# Editing a nanobody against a PqqD family protein

The target was a PqqD family protein from Archangiaceae, possibly a single domain of it. Its binding site spans strands, loops and neighboring helices, with hydrophobic side chains and exposed backbone set among charged residues.

Target sequence: MSFRAESIPRRREGSDGQRFGADFVVMEPEGRMLRGLNDTAARIWELSDGKRTARDIAGVVALEYGVDVERVLGDSLRLLEQLAGHGLLDAVEVLR

Starting nanobody (VHH) sequence: QVQLQESGGGLVQPGGSLRLSCAASGRTLSDETVSWFRQAPGKEREFVATAFRTPGYTFYADSVQGRFTVSRDNAKNTVYLQMNSLKPEDTAVYYCAIWQPGEFIDPYIYWGQGTQVTVSS

Numbering is sequential along each chain, rather than following an antibody scheme. All structures and outcomes here are computed predictions, untested by experiment.

In the starting model, the binder's CDR2 loop lay against the target's Phe20 to Met27, and its framework met Arg32 to Leu34. CDR3 ran along the target's Met33 to Asn38 and reached the helix bearing Leu79. Each round was compared with the reference, the best design up to that point.

## Round 1: T50Y and Y57F

The CDR2 edits T50Y and Y57F together ranked lower than the starting design. The binder's Thr50 had only grazed the target's Leu34, while Tyr57 rested on the target's Phe20 and Gly21. One edit added a bulky ring and the other removed a hydroxyl. The variant could not be placed reliably on the target, so contacts could not explain the loss.

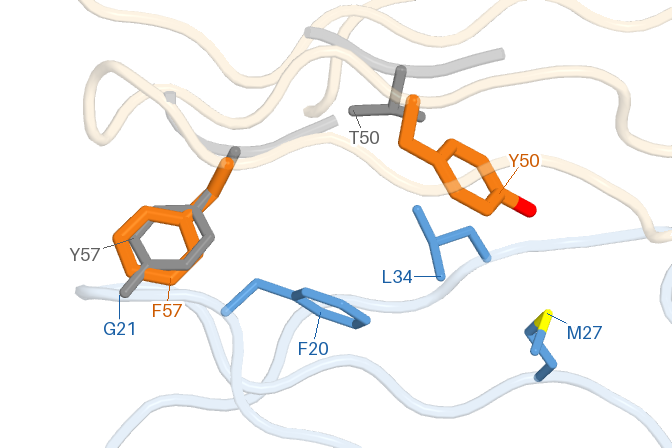
Y57F and T50Y near Phe20, Gly21, Met27 and Leu34, with old side chains in gray, new ones in orange and target residues in blue. In every panel, a dashed line is a polar contact in that particular model; only those that persist from model to model count as bonds in the text.

## Round 2: Y57S and Y108T

Combining Y57S in CDR2 with Y108T in CDR3 was expected to reduce affinity greatly. The binder's Tyr108 had lain against the target's Met33 and hydrogen-bonded to the backbone of Leu34. Small polar side chains could hardly cover the same surface as the tyrosines, but the modelled pose was again too uncertain to show which edit mattered.

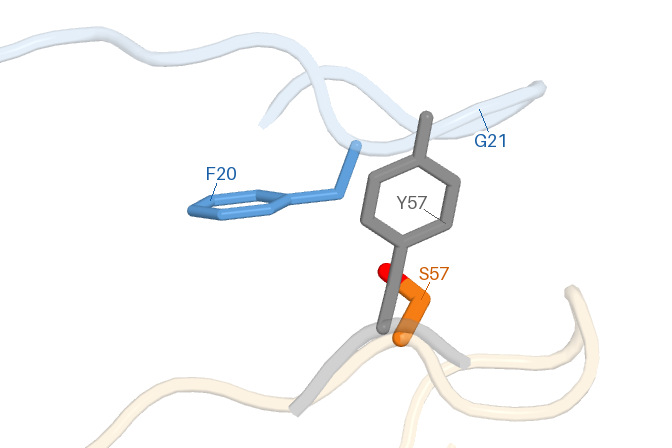
Y57S beside the target's Phe20 and Gly21.

## Round 3: T54L and F104L

With T54L in CDR2 and F104L in CDR3, the design ranked lower. The binder's Thr54 had touched the target's Gly21 and hydrogen-bonded to the Ala22 backbone, whereas leucine, lacking a hydroxyl, only brushed Phe20 and Gly21. Leu104 kept the phenylalanine's backbone bond to the target's Asn38 and its contact with Leu79. Elsewhere, the binder's Tyr57 and Tyr108 lost touch with the target's Gly21 and Met33, respectively. Either edit could have been responsible.

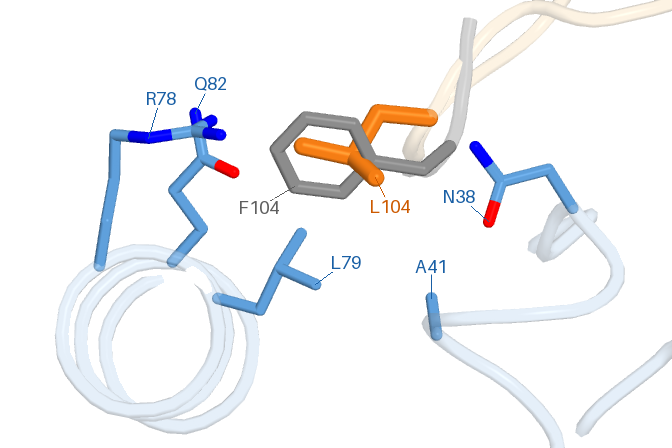
F104L among the target's Asn38, Arg78, Leu79 and Gln82.

## Round 4: P107E

P107E, in CDR3, was expected to enhance affinity and became the new reference. Neither proline nor glutamate made lasting contact with the target, so the contacts did not explain the gain. Removing proline's rigid ring may have helped the neighboring binder residues settle against the target.

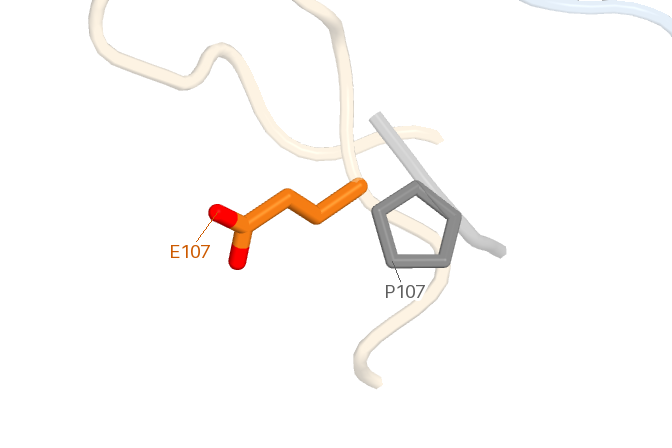
P107E, with no target residue close enough to be drawn.

## Round 5: T33S and I109E

The pair T33S in CDR1 and I109E in CDR3 ranked higher, and both edits were carried forward. The binder's Thr33 had hydrogen-bonded to the target's Asp23, which serine barely reached. Position 109 had no stable target contact before or after. Nothing in these contacts accounted for the improvement, and neither edit could be credited alone.

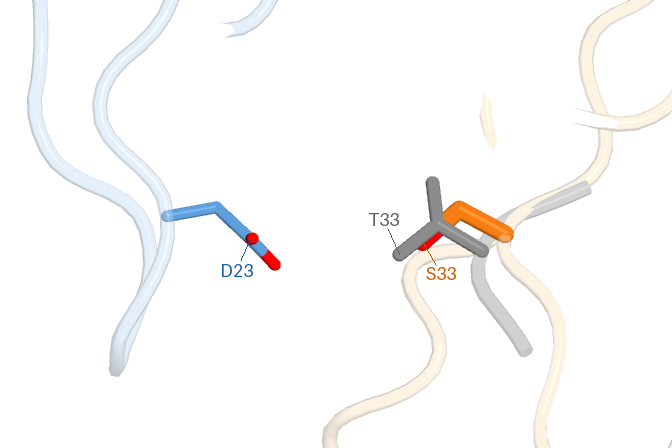
T33S near the target's Asp23.

## Round 6: W99M

W99M, in CDR3, was expected to enhance affinity and joined the reference. The binder's Trp99 had packed against the target's Val25, Leu34 and Gly36, while methionine only skimmed Leu34, Arg35 and Gly36. Less contact thus came with a better result. Possibly the slim, flexible side chain fitted beside this target loop more easily than a rigid indole.

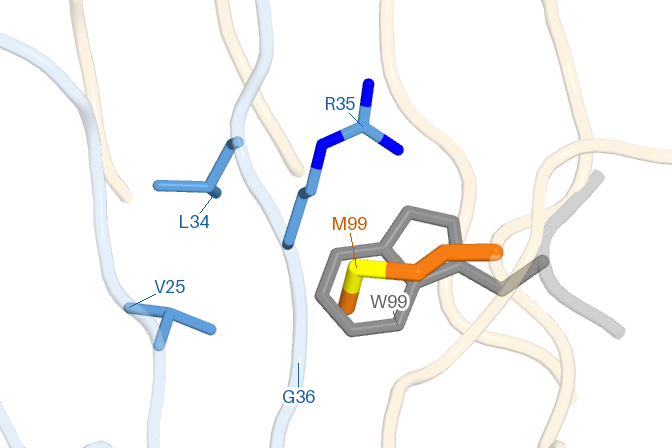
W99M beside the target's Val25, Leu34, Arg35 and Gly36.

## Round 7: R53E

The CDR2 charge reversal R53E left the ranking about the same, so the reference kept arginine. The binder's Arg53 formed a salt bridge with the target's Asp23, and glutamate had no persistent partner. The bridge apparently contributed little, as can happen when water competes for both charges.

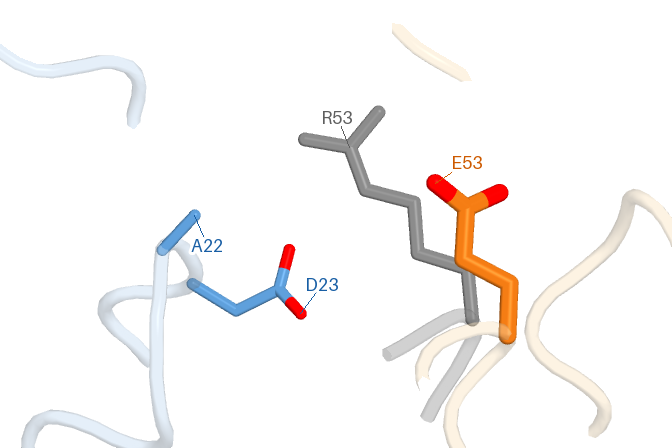
R53E near the target's Ala22 and Asp23.

## Round 8: F59W and F104L

F59W in CDR2, paired with F104L, ranked far lower. The binder's Phe59 sat on the target's Phe20 and Leu34; the larger tryptophan left Leu34 and met Asp16, Gln18, Phe20 and Val25. In this reference, the binder's Phe104 lay against the target's Asp75, Arg78 and Leu79. Leucine touched Leu79 and Gln82 instead, keeping the backbone bond to Asn38.

The binder's Glu103 also lost its salt bridge to the target's Arg78. Both phenylalanines may have suited their surfaces better, but their effects could not be separated.

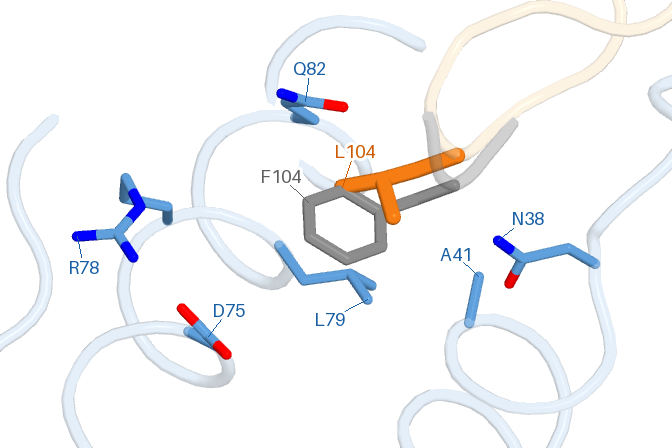
F104L among the target's Asn38, Asp75, Arg78, Leu79 and Gln82.

## Round 9: M99I

M99I was expected to reduce affinity, and methionine stayed. Isoleucine gave up even the light CDR3 contact with the target's Leu34, Arg35 and Gly36. Since methionine had also outranked tryptophan, this position seemed to favor a flexible, unbranched chain over either a large ring or a branch near the backbone.

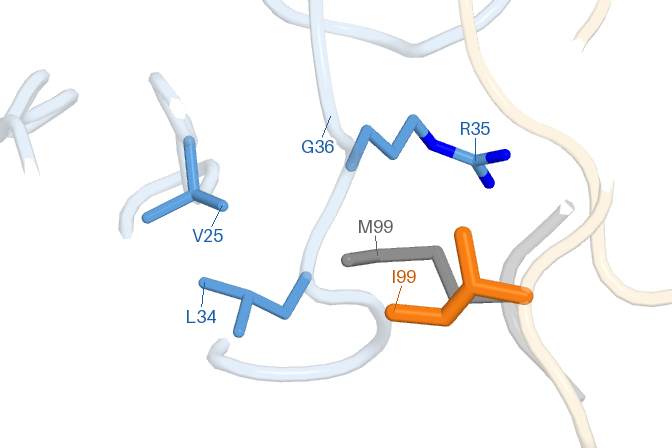
M99I beside the target's Val25, Leu34, Arg35 and Gly36.

## Round 10: F59Q and F104E

A large drop in predicted affinity followed F59Q and F104E. The binder's Gln59 still met the target's Phe20 and Leu34, but offered a polar amide to hydrophobic partners. Glu104 kept contact with the target's Asn38 and Leu79 and formed a salt bridge with Arg78, while the binder's Glu103 lost its own bridge to that arginine. The binder's Glu107 gained one with the target's Arg35. These new charge pairs apparently could not make up for removing both aromatic rings.

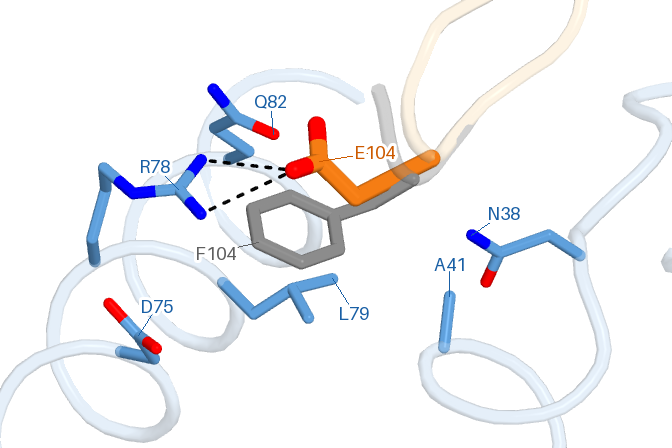
F104E among the target's Asn38, Asp75, Arg78 and Leu79.

## Round 11: F52L

F52L, in CDR2, ranked about level with the reference and was not kept. The binder's Phe52 covered the target's Phe20, Asp23 and Val25, whereas leucine reached only Phe20. Other changes may have compensated: the binder's Thr54 gained hydrogen bonds to the target's Asp23, and its Phe59 picked up the target's Met27.

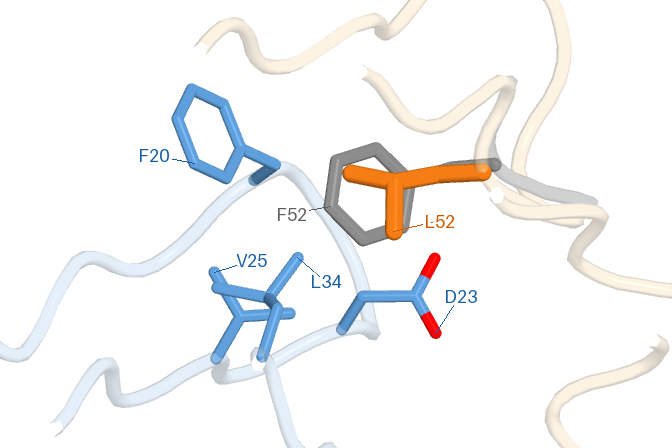
F52L near the target's Phe20, Asp23, Val25 and Leu34.

## Round 12: Y57I

Y57I left predicted affinity essentially unchanged, and the reference retained tyrosine. Isoleucine kept the CDR2 contact with the target's Phe20 but not Gly21. Neither the ring nor the hydroxyl therefore seemed essential, which hinted that the partner edits mattered in rounds 1 and 2.

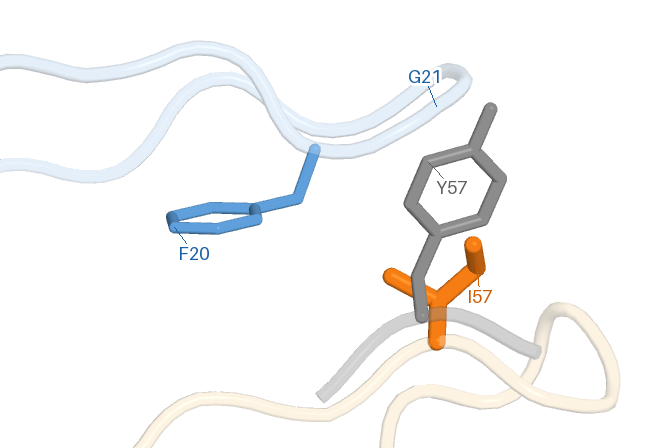
Y57I beside the target's Phe20 and Gly21.

## Round 13: S33P and Y108R

Together, S33P and Y108R ranked much lower. The binder's Pro33 pressed on the target's Asp23, which serine had only grazed. Tyr108 had packed against the target's Met33 and Leu34 and bonded to the Leu34 backbone, but arginine made no stable contact.

The binder's Arg53 gained bonds to the target's Ala22 and Asp23, while framework Phe47 lost its backbone bonds to the target's Gly31 and Arg32. A charged side chain plausibly suited the hydrophobic patch poorly, although the CDR1 proline may also have shifted the binder.

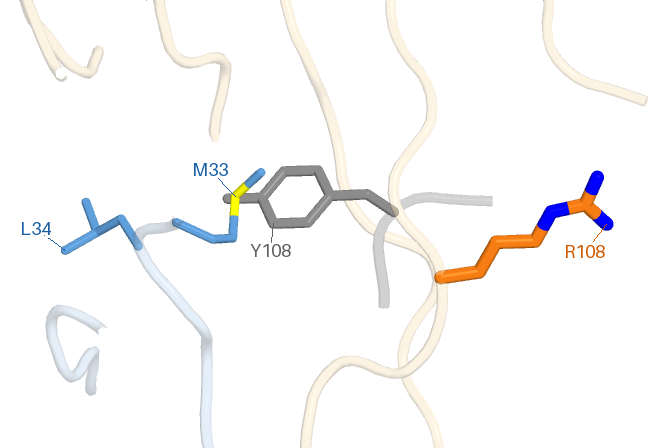
Y108R near the target's Met33 and Leu34.

## Round 14: T54S

T54S made little difference to the ranking and was not adopted. The binder's Thr54 by now only brushed the target's Ala22 and Asp23, and serine brushed Asp23 alone. With so little contact, threonine's extra methyl group appeared dispensable.

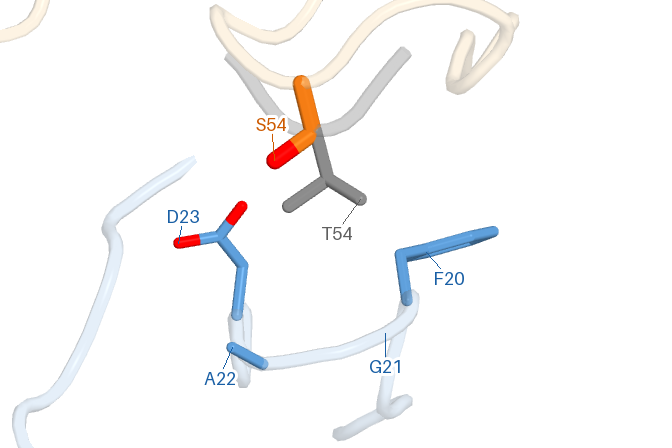
T54S near the target's Phe20, Gly21, Ala22 and Asp23.

## Round 15: Y57Q and Y108D

The combination of Y57Q and Y108D was expected to reduce affinity sharply. The binder's Gln57 held on to the target's Phe20 but not Gly21, and Asp108 lost the tyrosine's hold on the target's Met33 and Leu34. Despite some new contacts elsewhere, the binder's Glu103 and Phe104 lost their backbone bonds to the target's Asn38, and the Glu103 bridge to Arg78 broke. This suggested that Tyr108 helped hold the rest of CDR3 in place.

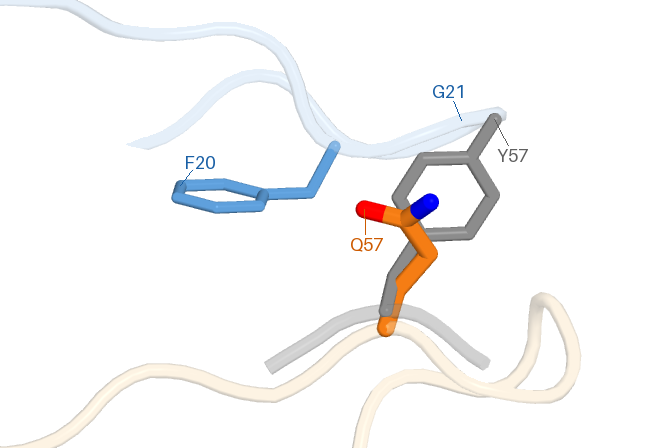
Y57Q beside the target's Phe20 and Gly21.

## Round 16: Y57Q and E103N

Y57Q with the CDR3 edit E103N ranked lower. The binder's Gln57 again touched only the target's Phe20. Neutral Asn103 kept the backbone bond to the target's Asn38 and removed a like-charge approach to Asp75, but gave up the salt bridge with Arg78. The binder's Phe104 and Ile105 also lost contact with the target's Arg78 and Leu79, respectively.

Neither edit was tested alone. However, the same Y57Q had appeared in the steeper fall of round 15, pointing to Y108D as a major cost there.

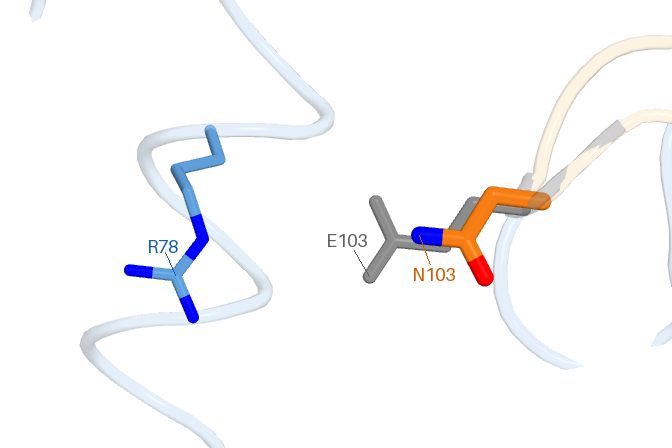
E103N near the target's Arg78.

## Round 17: I105Y

I105Y, in CDR3, was expected to reduce affinity and was not kept. The binder's Ile105 nestled among the target's Arg35, Leu37, Leu79, Gln82, Leu83 and His86. Tyrosine retained these partners and added hydrogen bonds to Gln82 and His86, yet framework Glu44 and Phe47 lost their packing and backbone bond, respectively, with the target's Arg32. The larger ring may have fitted only by displacing the binder.

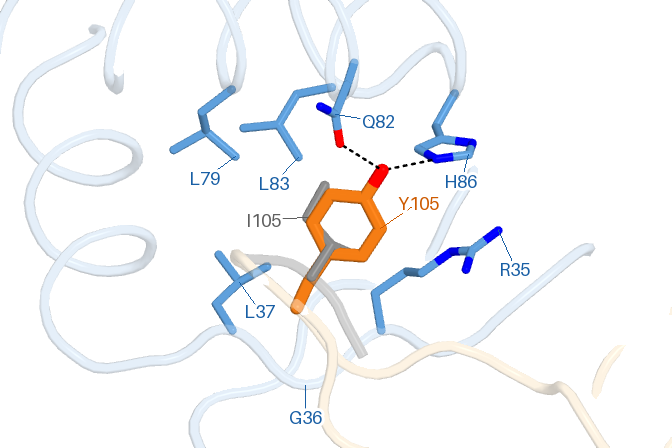
I105Y among the target's Arg35, Leu37, Leu79, Gln82, Leu83 and His86.

## The final design

The best design was the reference from round 6, carrying T33S, W99M, P107E and I109E. It ranked far higher than the start, and its interface was predicted with confidence.

Final sequence: QVQLQESGGGLVQPGGSLRLSCAASGRTLSDESVSWFRQAPGKEREFVATAFRTPGYTFYADSVQGRFTVSRDNAKNTVYLQMNSLKPEDTAVYYCAIMQPGEFIDEYEYWGQGTQVTVSS

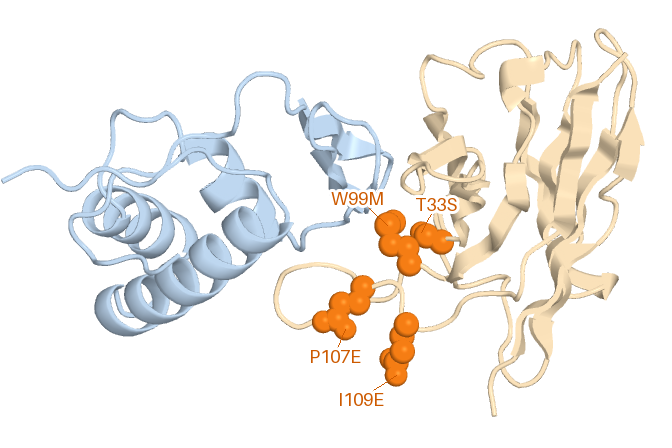
The final complex, with the target in pale blue, the binder in pale orange and side chains that differ from the start as orange spheres.

## What this target wants from a binder

The predictions favored a CDR3 that follows the target's loop, with binder residues 103, 104 and 106 bonding through their backbones to the target's Asn38 and Gly36. They preferred compact, hydrophobic isoleucine to tyrosine at binder position 105, among the target's leucines. They also supported keeping the binder's Tyr108 on Met33 and Leu34, Phe104 against the Leu79 helix, Phe59 on Phe20 and Leu34, and Glu103 beside Arg78. Every replacement at these four positions ranked lower, though always alongside another edit.

The unedited framework completed the modelled interface: Phe37 and Trp111 met the target's Met33, Phe47 met Met27 and Leu34, and Glu44 paired with Arg32.

The favored edits lay where contact was light or absent in the final model: flexible methionine at binder position 99, glutamate at 107, and Ser33 together with Glu109. Binder positions 52, 53, 54 and 57 each tolerated a single edit without benefit.

The predictions argued against replacing the aromatic side chains at binder positions 59, 104 and 108 with small or charged ones, and against adding bulk at 99 or 105. A new hydrogen bond or salt bridge was no guarantee of a better design when existing contacts were lost with it.